Designing a minibinder for a carboxypeptidase regulatory-like domain

An aspartate, set just after a proline in a short loop between two strands, was the most distinctive residue of the site. It belonged to the target, a carboxypeptidase regulatory-like domain-containing protein from Pseudomonadota, possibly represented here by a single domain.

Target sequence: MRFPHVSALAGLVTLCAAGMAEAHYPICECHMVEGDTVQCTGGFSDGSKAPGVVLDVIAYDEQVLVKGRLGPDSTLSFPRPAQDFYVLFDAGPGHTVEIEHTAIK

The starting minibinder had 83 residues: QNYSFEVLYQDEDIEEEVIEEILENLEEAYEDDTNIVTFEVEEDGEEFTIIAIRTPEYDYYQVFLNEDGELTFLFNAVAKINQ

Every structure and binding outcome here was predicted, and none was tested by experiment. Each variant was made from, and compared with, the best design so far, called the baseline. Replacements always refer to the binder.

L71Y, in the binder's fifth strand, was predicted to diminish binding. Neither the starting design nor this variant could be placed reliably on the target, so no contacts explained the difference.

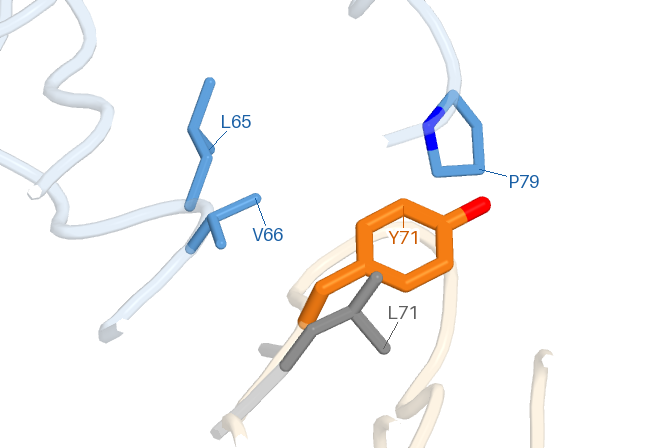
L71Y is shown with the old side chain in gray, the new one in orange, and target residues L65, V66 and P79 in blue. Here and below, any dashes link polar atoms that lie close in one sampled model; only those that persist from model to model count as bonds in the text.

L71D put an acid at the same position and was disfavored by the calculation. The binding geometry remained uncertain, and leucine stayed.

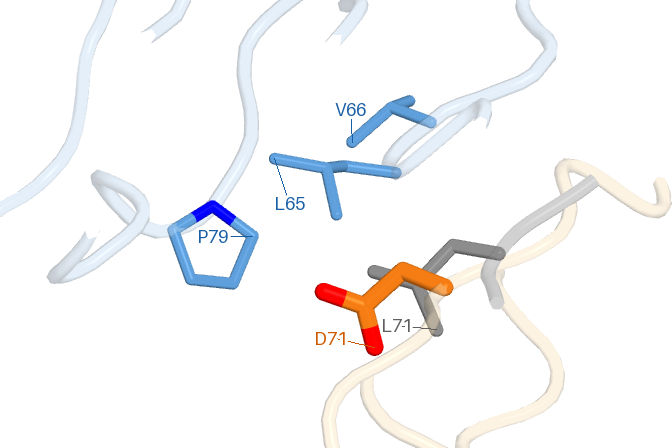
L71D is shown with target residues L65, V66 and P79.

F64M, in the fourth strand, was expected to reduce affinity. Trading the aromatic ring for a flexible side chain again left no dependable complex to interpret.

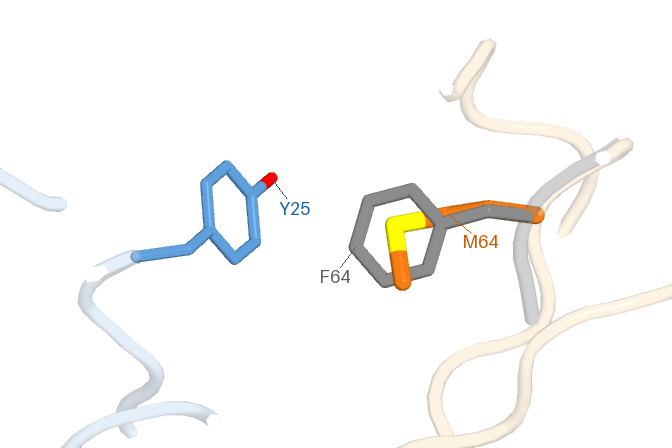
F64M is shown with target Y25, with the old binder laid onto the new pose.

N76D, in the fifth strand, was predicted to boost binding and became the baseline. The binder now took up a well-defined position, with its new aspartate just grazing target G71 and P72. Such light contact did not explain the gain.

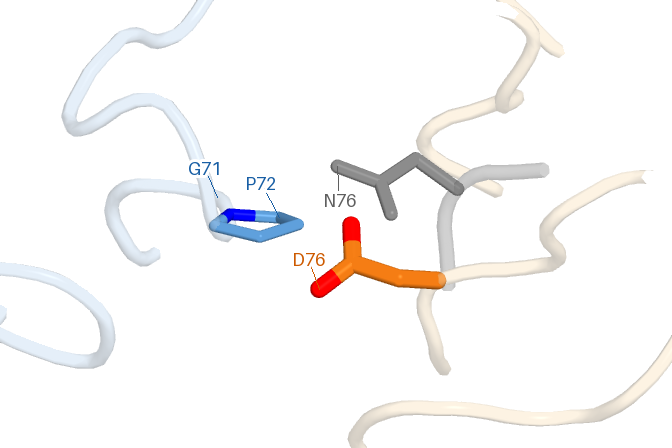
N76D is shown with target G71 and P72.

F64A was predicted to be severely damaging. The binder's phenylalanine had rested against target V66 and L76, and with alanine the complex became uncertain again. A methyl group was probably too small to cover that hydrophobic patch.

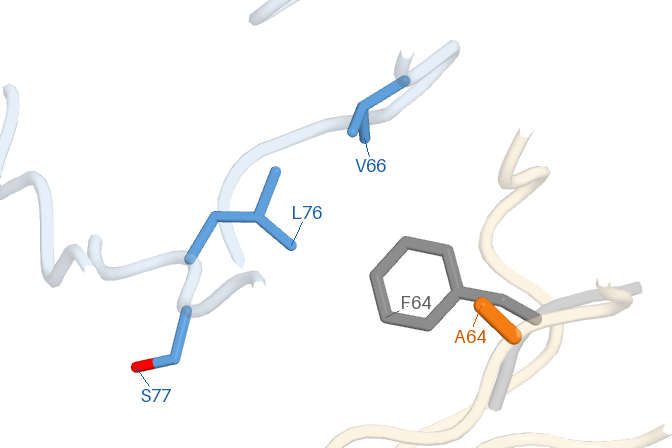
F64A is shown with target V66, L76 and S77.

The Y9W variant, altered in a binder loop, was predicted to bind more weakly. Tyrosine had lain against target G52 and R69, whereas tryptophan left the binder without a reliable placement. The larger ring system may have fitted that surface poorly.

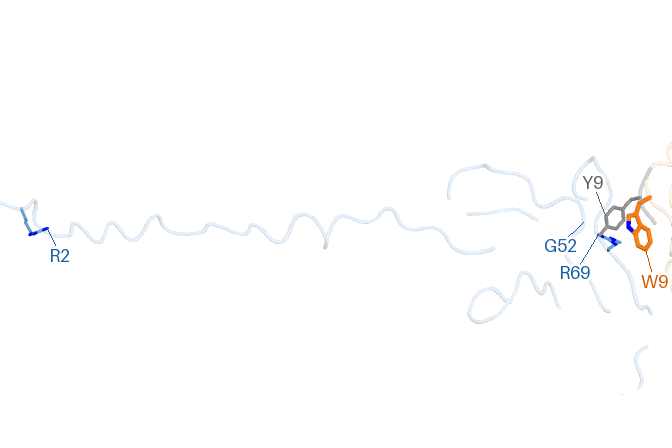
Y9W is shown with target R2, G52 and R69.

T55N, in another loop, was favored by the calculation and carried forward. Threonine had only brushed target Q39, D73 and T75, but asparagine formed hydrogen bonds to T75 and to D73, the aspartate of the short loop. An amide can donate to a carboxylate without bringing a charge of its own, which probably helped. Elsewhere, binder F73 gained contact with target R69, and binder E57 no longer sat near the like charge of D73.

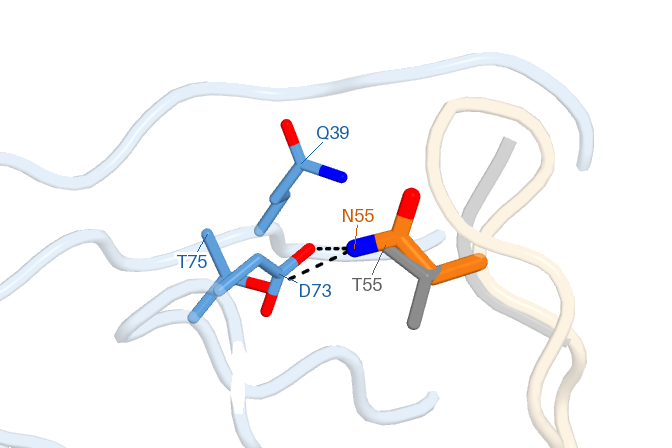
T55N is shown with target Q39, D73 and T75.

Y60E, in the fourth strand, was expected to reduce affinity sharply. Tyrosine had covered target G71, P72 and D73 while hydrogen bonding to D73 and T75. Glutamate gave up all of this and placed a negative charge near D73, where repulsion was likely. New contacts from binder L8 to target P72 and from binder Y9 to target G71 did not compensate.

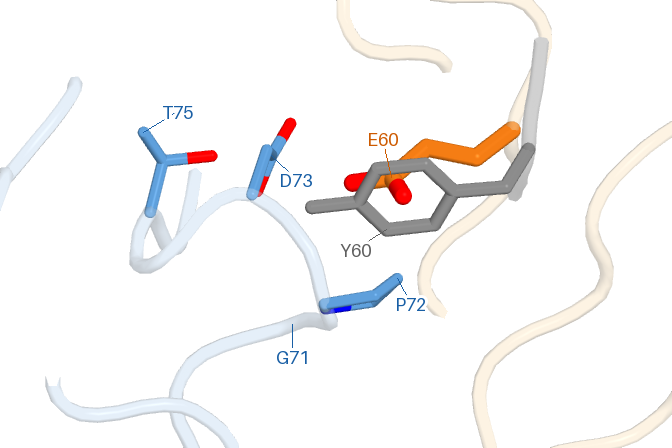
Y60E is shown with target G71, P72, D73 and T75.

Q62W, further along that strand, was strongly disfavored by the calculation. Glutamine had hydrogen bonded to the target backbone at T75 and S77 and leaned on L76. With tryptophan, no trustworthy arrangement emerged, probably because the bulky ring could not reproduce the slender amide's bonds.

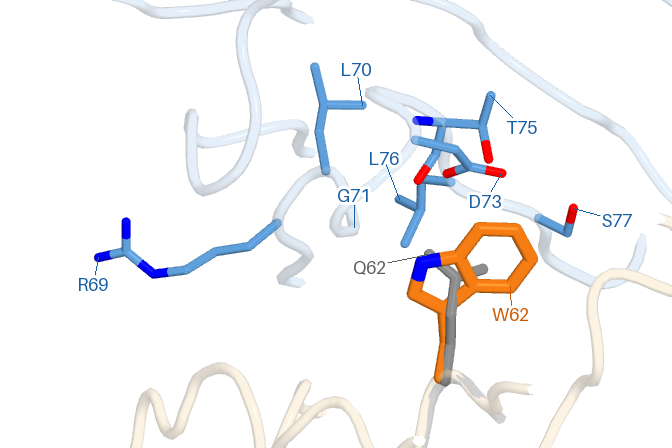
Q62W is shown laid onto the earlier design's pose, with target residues including T75, L76 and S77.

Y58L, a loop replacement, was predicted to be tolerated, with essentially no change, and the baseline kept its tyrosine. Both side chains lay against target D73, suggesting that this contact needed neither a ring nor a hydroxyl group.

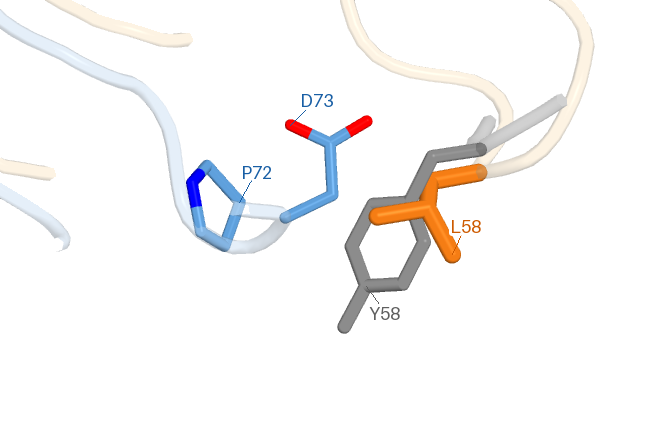
Y58L is shown with target P72 and D73.

Y60Q was predicted to diminish binding. Glutamine held on to target P72 but lost tyrosine's packing against G71 and D73 and its hydrogen bonds to D73 and T75, although binder Y9 picked up contact with G71. The setback was smaller than with glutamate, which suggested that losing the tyrosine carried one cost and adding a negative charge another.

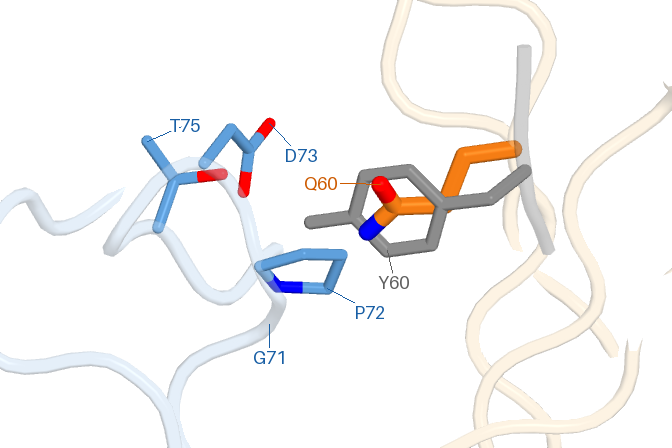
Y60Q is shown with target G71, P72, D73 and T75.

With N55D, the binder was predicted to bind much more weakly. Asparagine's hydrogen bonds to target D73 and T75 gave way to a bond with Q39, and the new carboxylate sat close to D73. Aspartate has nearly the same shape as asparagine, so the likely cause was exchanging a hydrogen bond donor for a repelling charge.

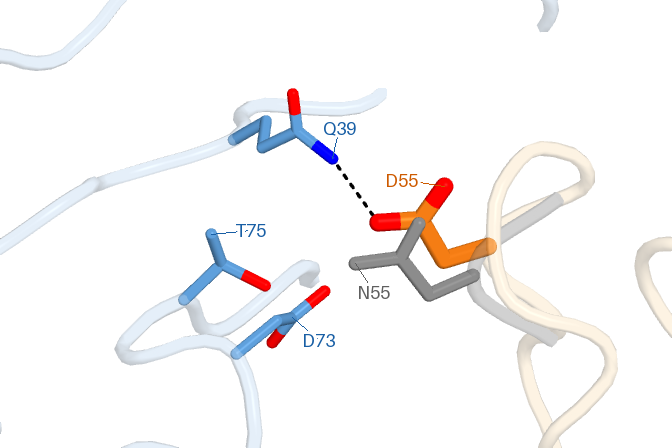
N55D is shown with target Q39, D73 and T75.

L71Y, tried again on the current baseline, was expected to enhance affinity and was kept. Like leucine, tyrosine paired its backbone with that of target L65 and K67, as neighboring strands do in a sheet, and laid its side chain against V66 and P79. Binder F64 meanwhile lost touch with target V66. The ring may have covered the patch better, though the contacts did not establish this. The same replacement had been disfavored in the starting design, so its benefit may have depended on an already settled interface.

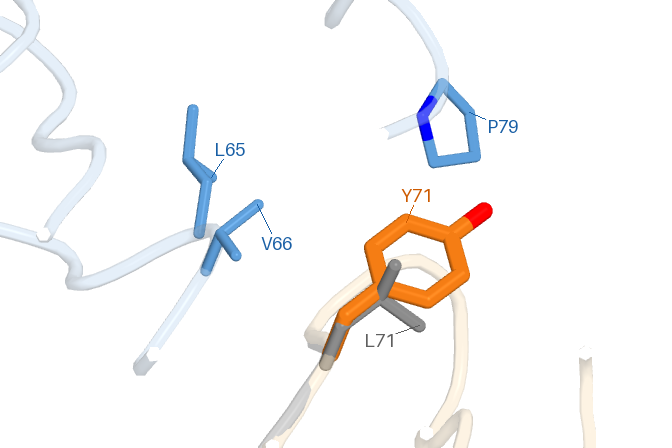
L71Y is shown with target L65, V66 and P79.

F64W was predicted to be highly damaging. Phenylalanine had still contacted target L76, and the tryptophan variant could not be positioned with confidence. Since alanine and methionine had also fared worse, this position seemed to suit the particular size and shape of phenylalanine.

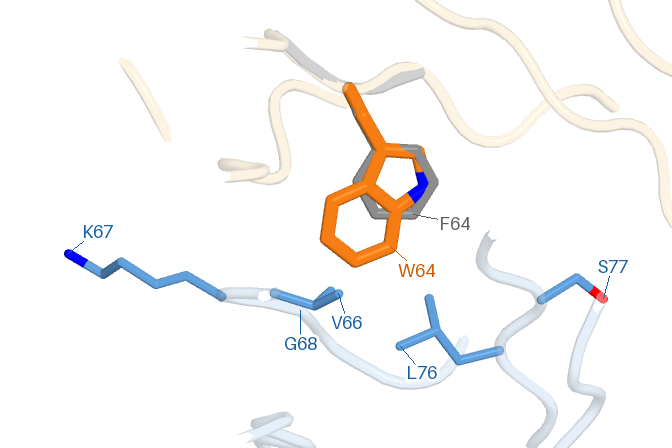
F64W is shown laid onto the earlier design's pose, with target V66, K67, G68, L76 and S77.

Q10V, in a loop, was predicted to be advantageous and joined the baseline. Neither glutamine nor valine made lasting contact with the target, so any effect was presumably indirect. Hydrogen bonds from binder N55 and Y60 to target T75, also seen in earlier models, were regained here.

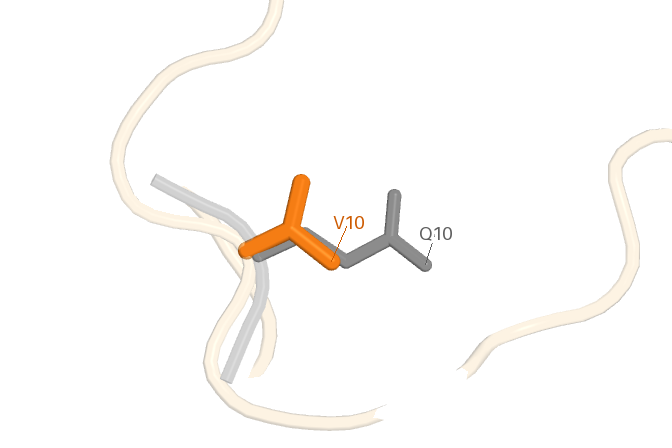
Q10V is shown with no target residue close enough to be drawn.

Y71I was predicted to diminish binding greatly. Isoleucine preserved the backbone pairing with target L65 and K67 and the contact with V66, but no longer reached P79. Binder Y60 also lost its hydrogen bond to target T75. Both leucine and tyrosine had touched P79, so isoleucine, which branches closer to the backbone, may have been poorly shaped to span the patch.

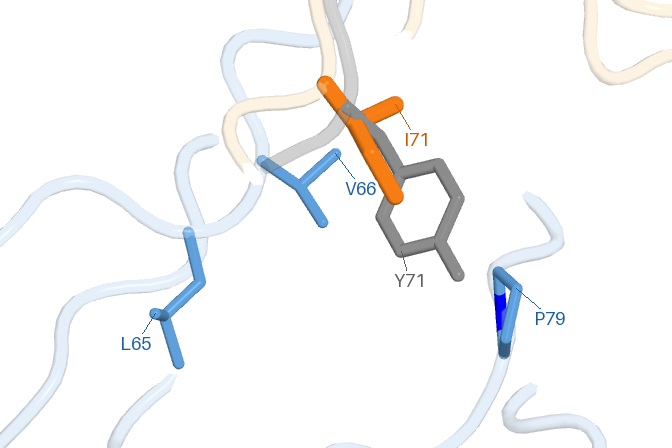
Y71I is shown with target L65, V66 and P79.

N55S was expected to leave affinity about the same, and asparagine stayed. Serine kept the hydrogen bond to target D73 without the one to T75, suggesting that a neutral donor to D73 was what mattered most here.

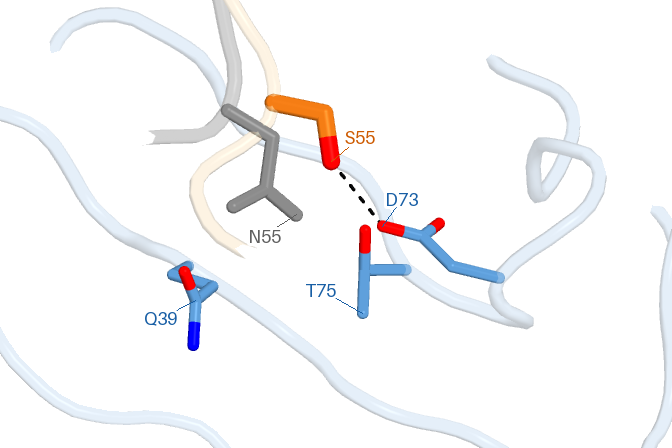
N55S is shown with target Q39, D73 and T75.

A variant combining Y58F and F73L was predicted to bind more tightly, and both replacements were kept. Binder F58 rested on target D73 as tyrosine had. In the fifth strand, binder L73 retained phenylalanine's backbone hydrogen bond with target K67 and its packing against G68 and R69. Elsewhere, binder Y9 gained a backbone hydrogen bond to target R69, while binder N55 lost its bond to T75. Neither replacement was tried alone, so the gain could not be assigned to either.

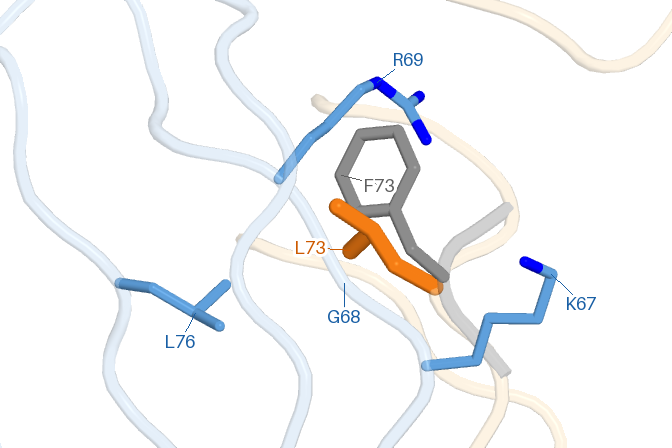
F73L is shown with target K67, G68, R69 and L76.

That variant was the best overall, carrying Q10V, T55N, Y58F, L71Y, F73L and N76D. Its interface was modelled with confidence, and it was predicted to bind far more tightly than the starting design.

Final sequence: QNYSFEVLYVDEDIEEEVIEEILENLEEAYEDDTNIVTFEVEEDGEEFTIIAIRNPEFDYYQVFLNEDGEYTLLFDAVAKINQ

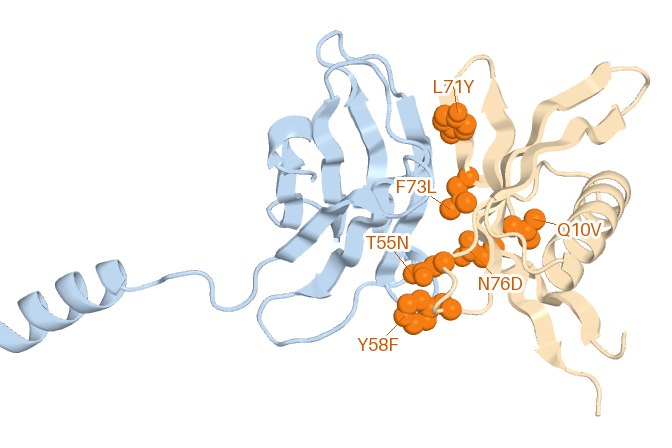
The whole final complex is shown with the target in pale blue, the binder in pale orange, and side chains that differ from the start as orange spheres.

Against this target, the predictions favored a binder that paired a strand with the target backbone at L65 and K67, through binder positions 71 and 73, and covered the neighboring hydrophobic surface. Once the interface had settled, tyrosine did best at 71, spanning target V66 and P79, while leucine or phenylalanine made the same contacts at 73. Phenylalanine was preferred at 64, over target L76, and tyrosine at 9, against target G52 and R69. Binder I53 lay against target S77, F78 and P79, and binder E70 hydrogen bonded to target Q63, though neither was varied.

Around target D73, the calculations favored neutral binder side chains: a small donor such as asparagine or serine at 55, a ring or leucine at 58, and tyrosine at 60 for both packing and hydrogen bonding. Nearby, they preferred glutamine at 62 to reach the target backbone. Valine at 10 and aspartate at 76 were favored for reasons the contacts left unclear. The predictions argued against tryptophan at 9, 62 or 64, a smaller side chain at 64, isoleucine at 71, glutamine at 60, and a negative charge at 55 or 60, facing the target's aspartate.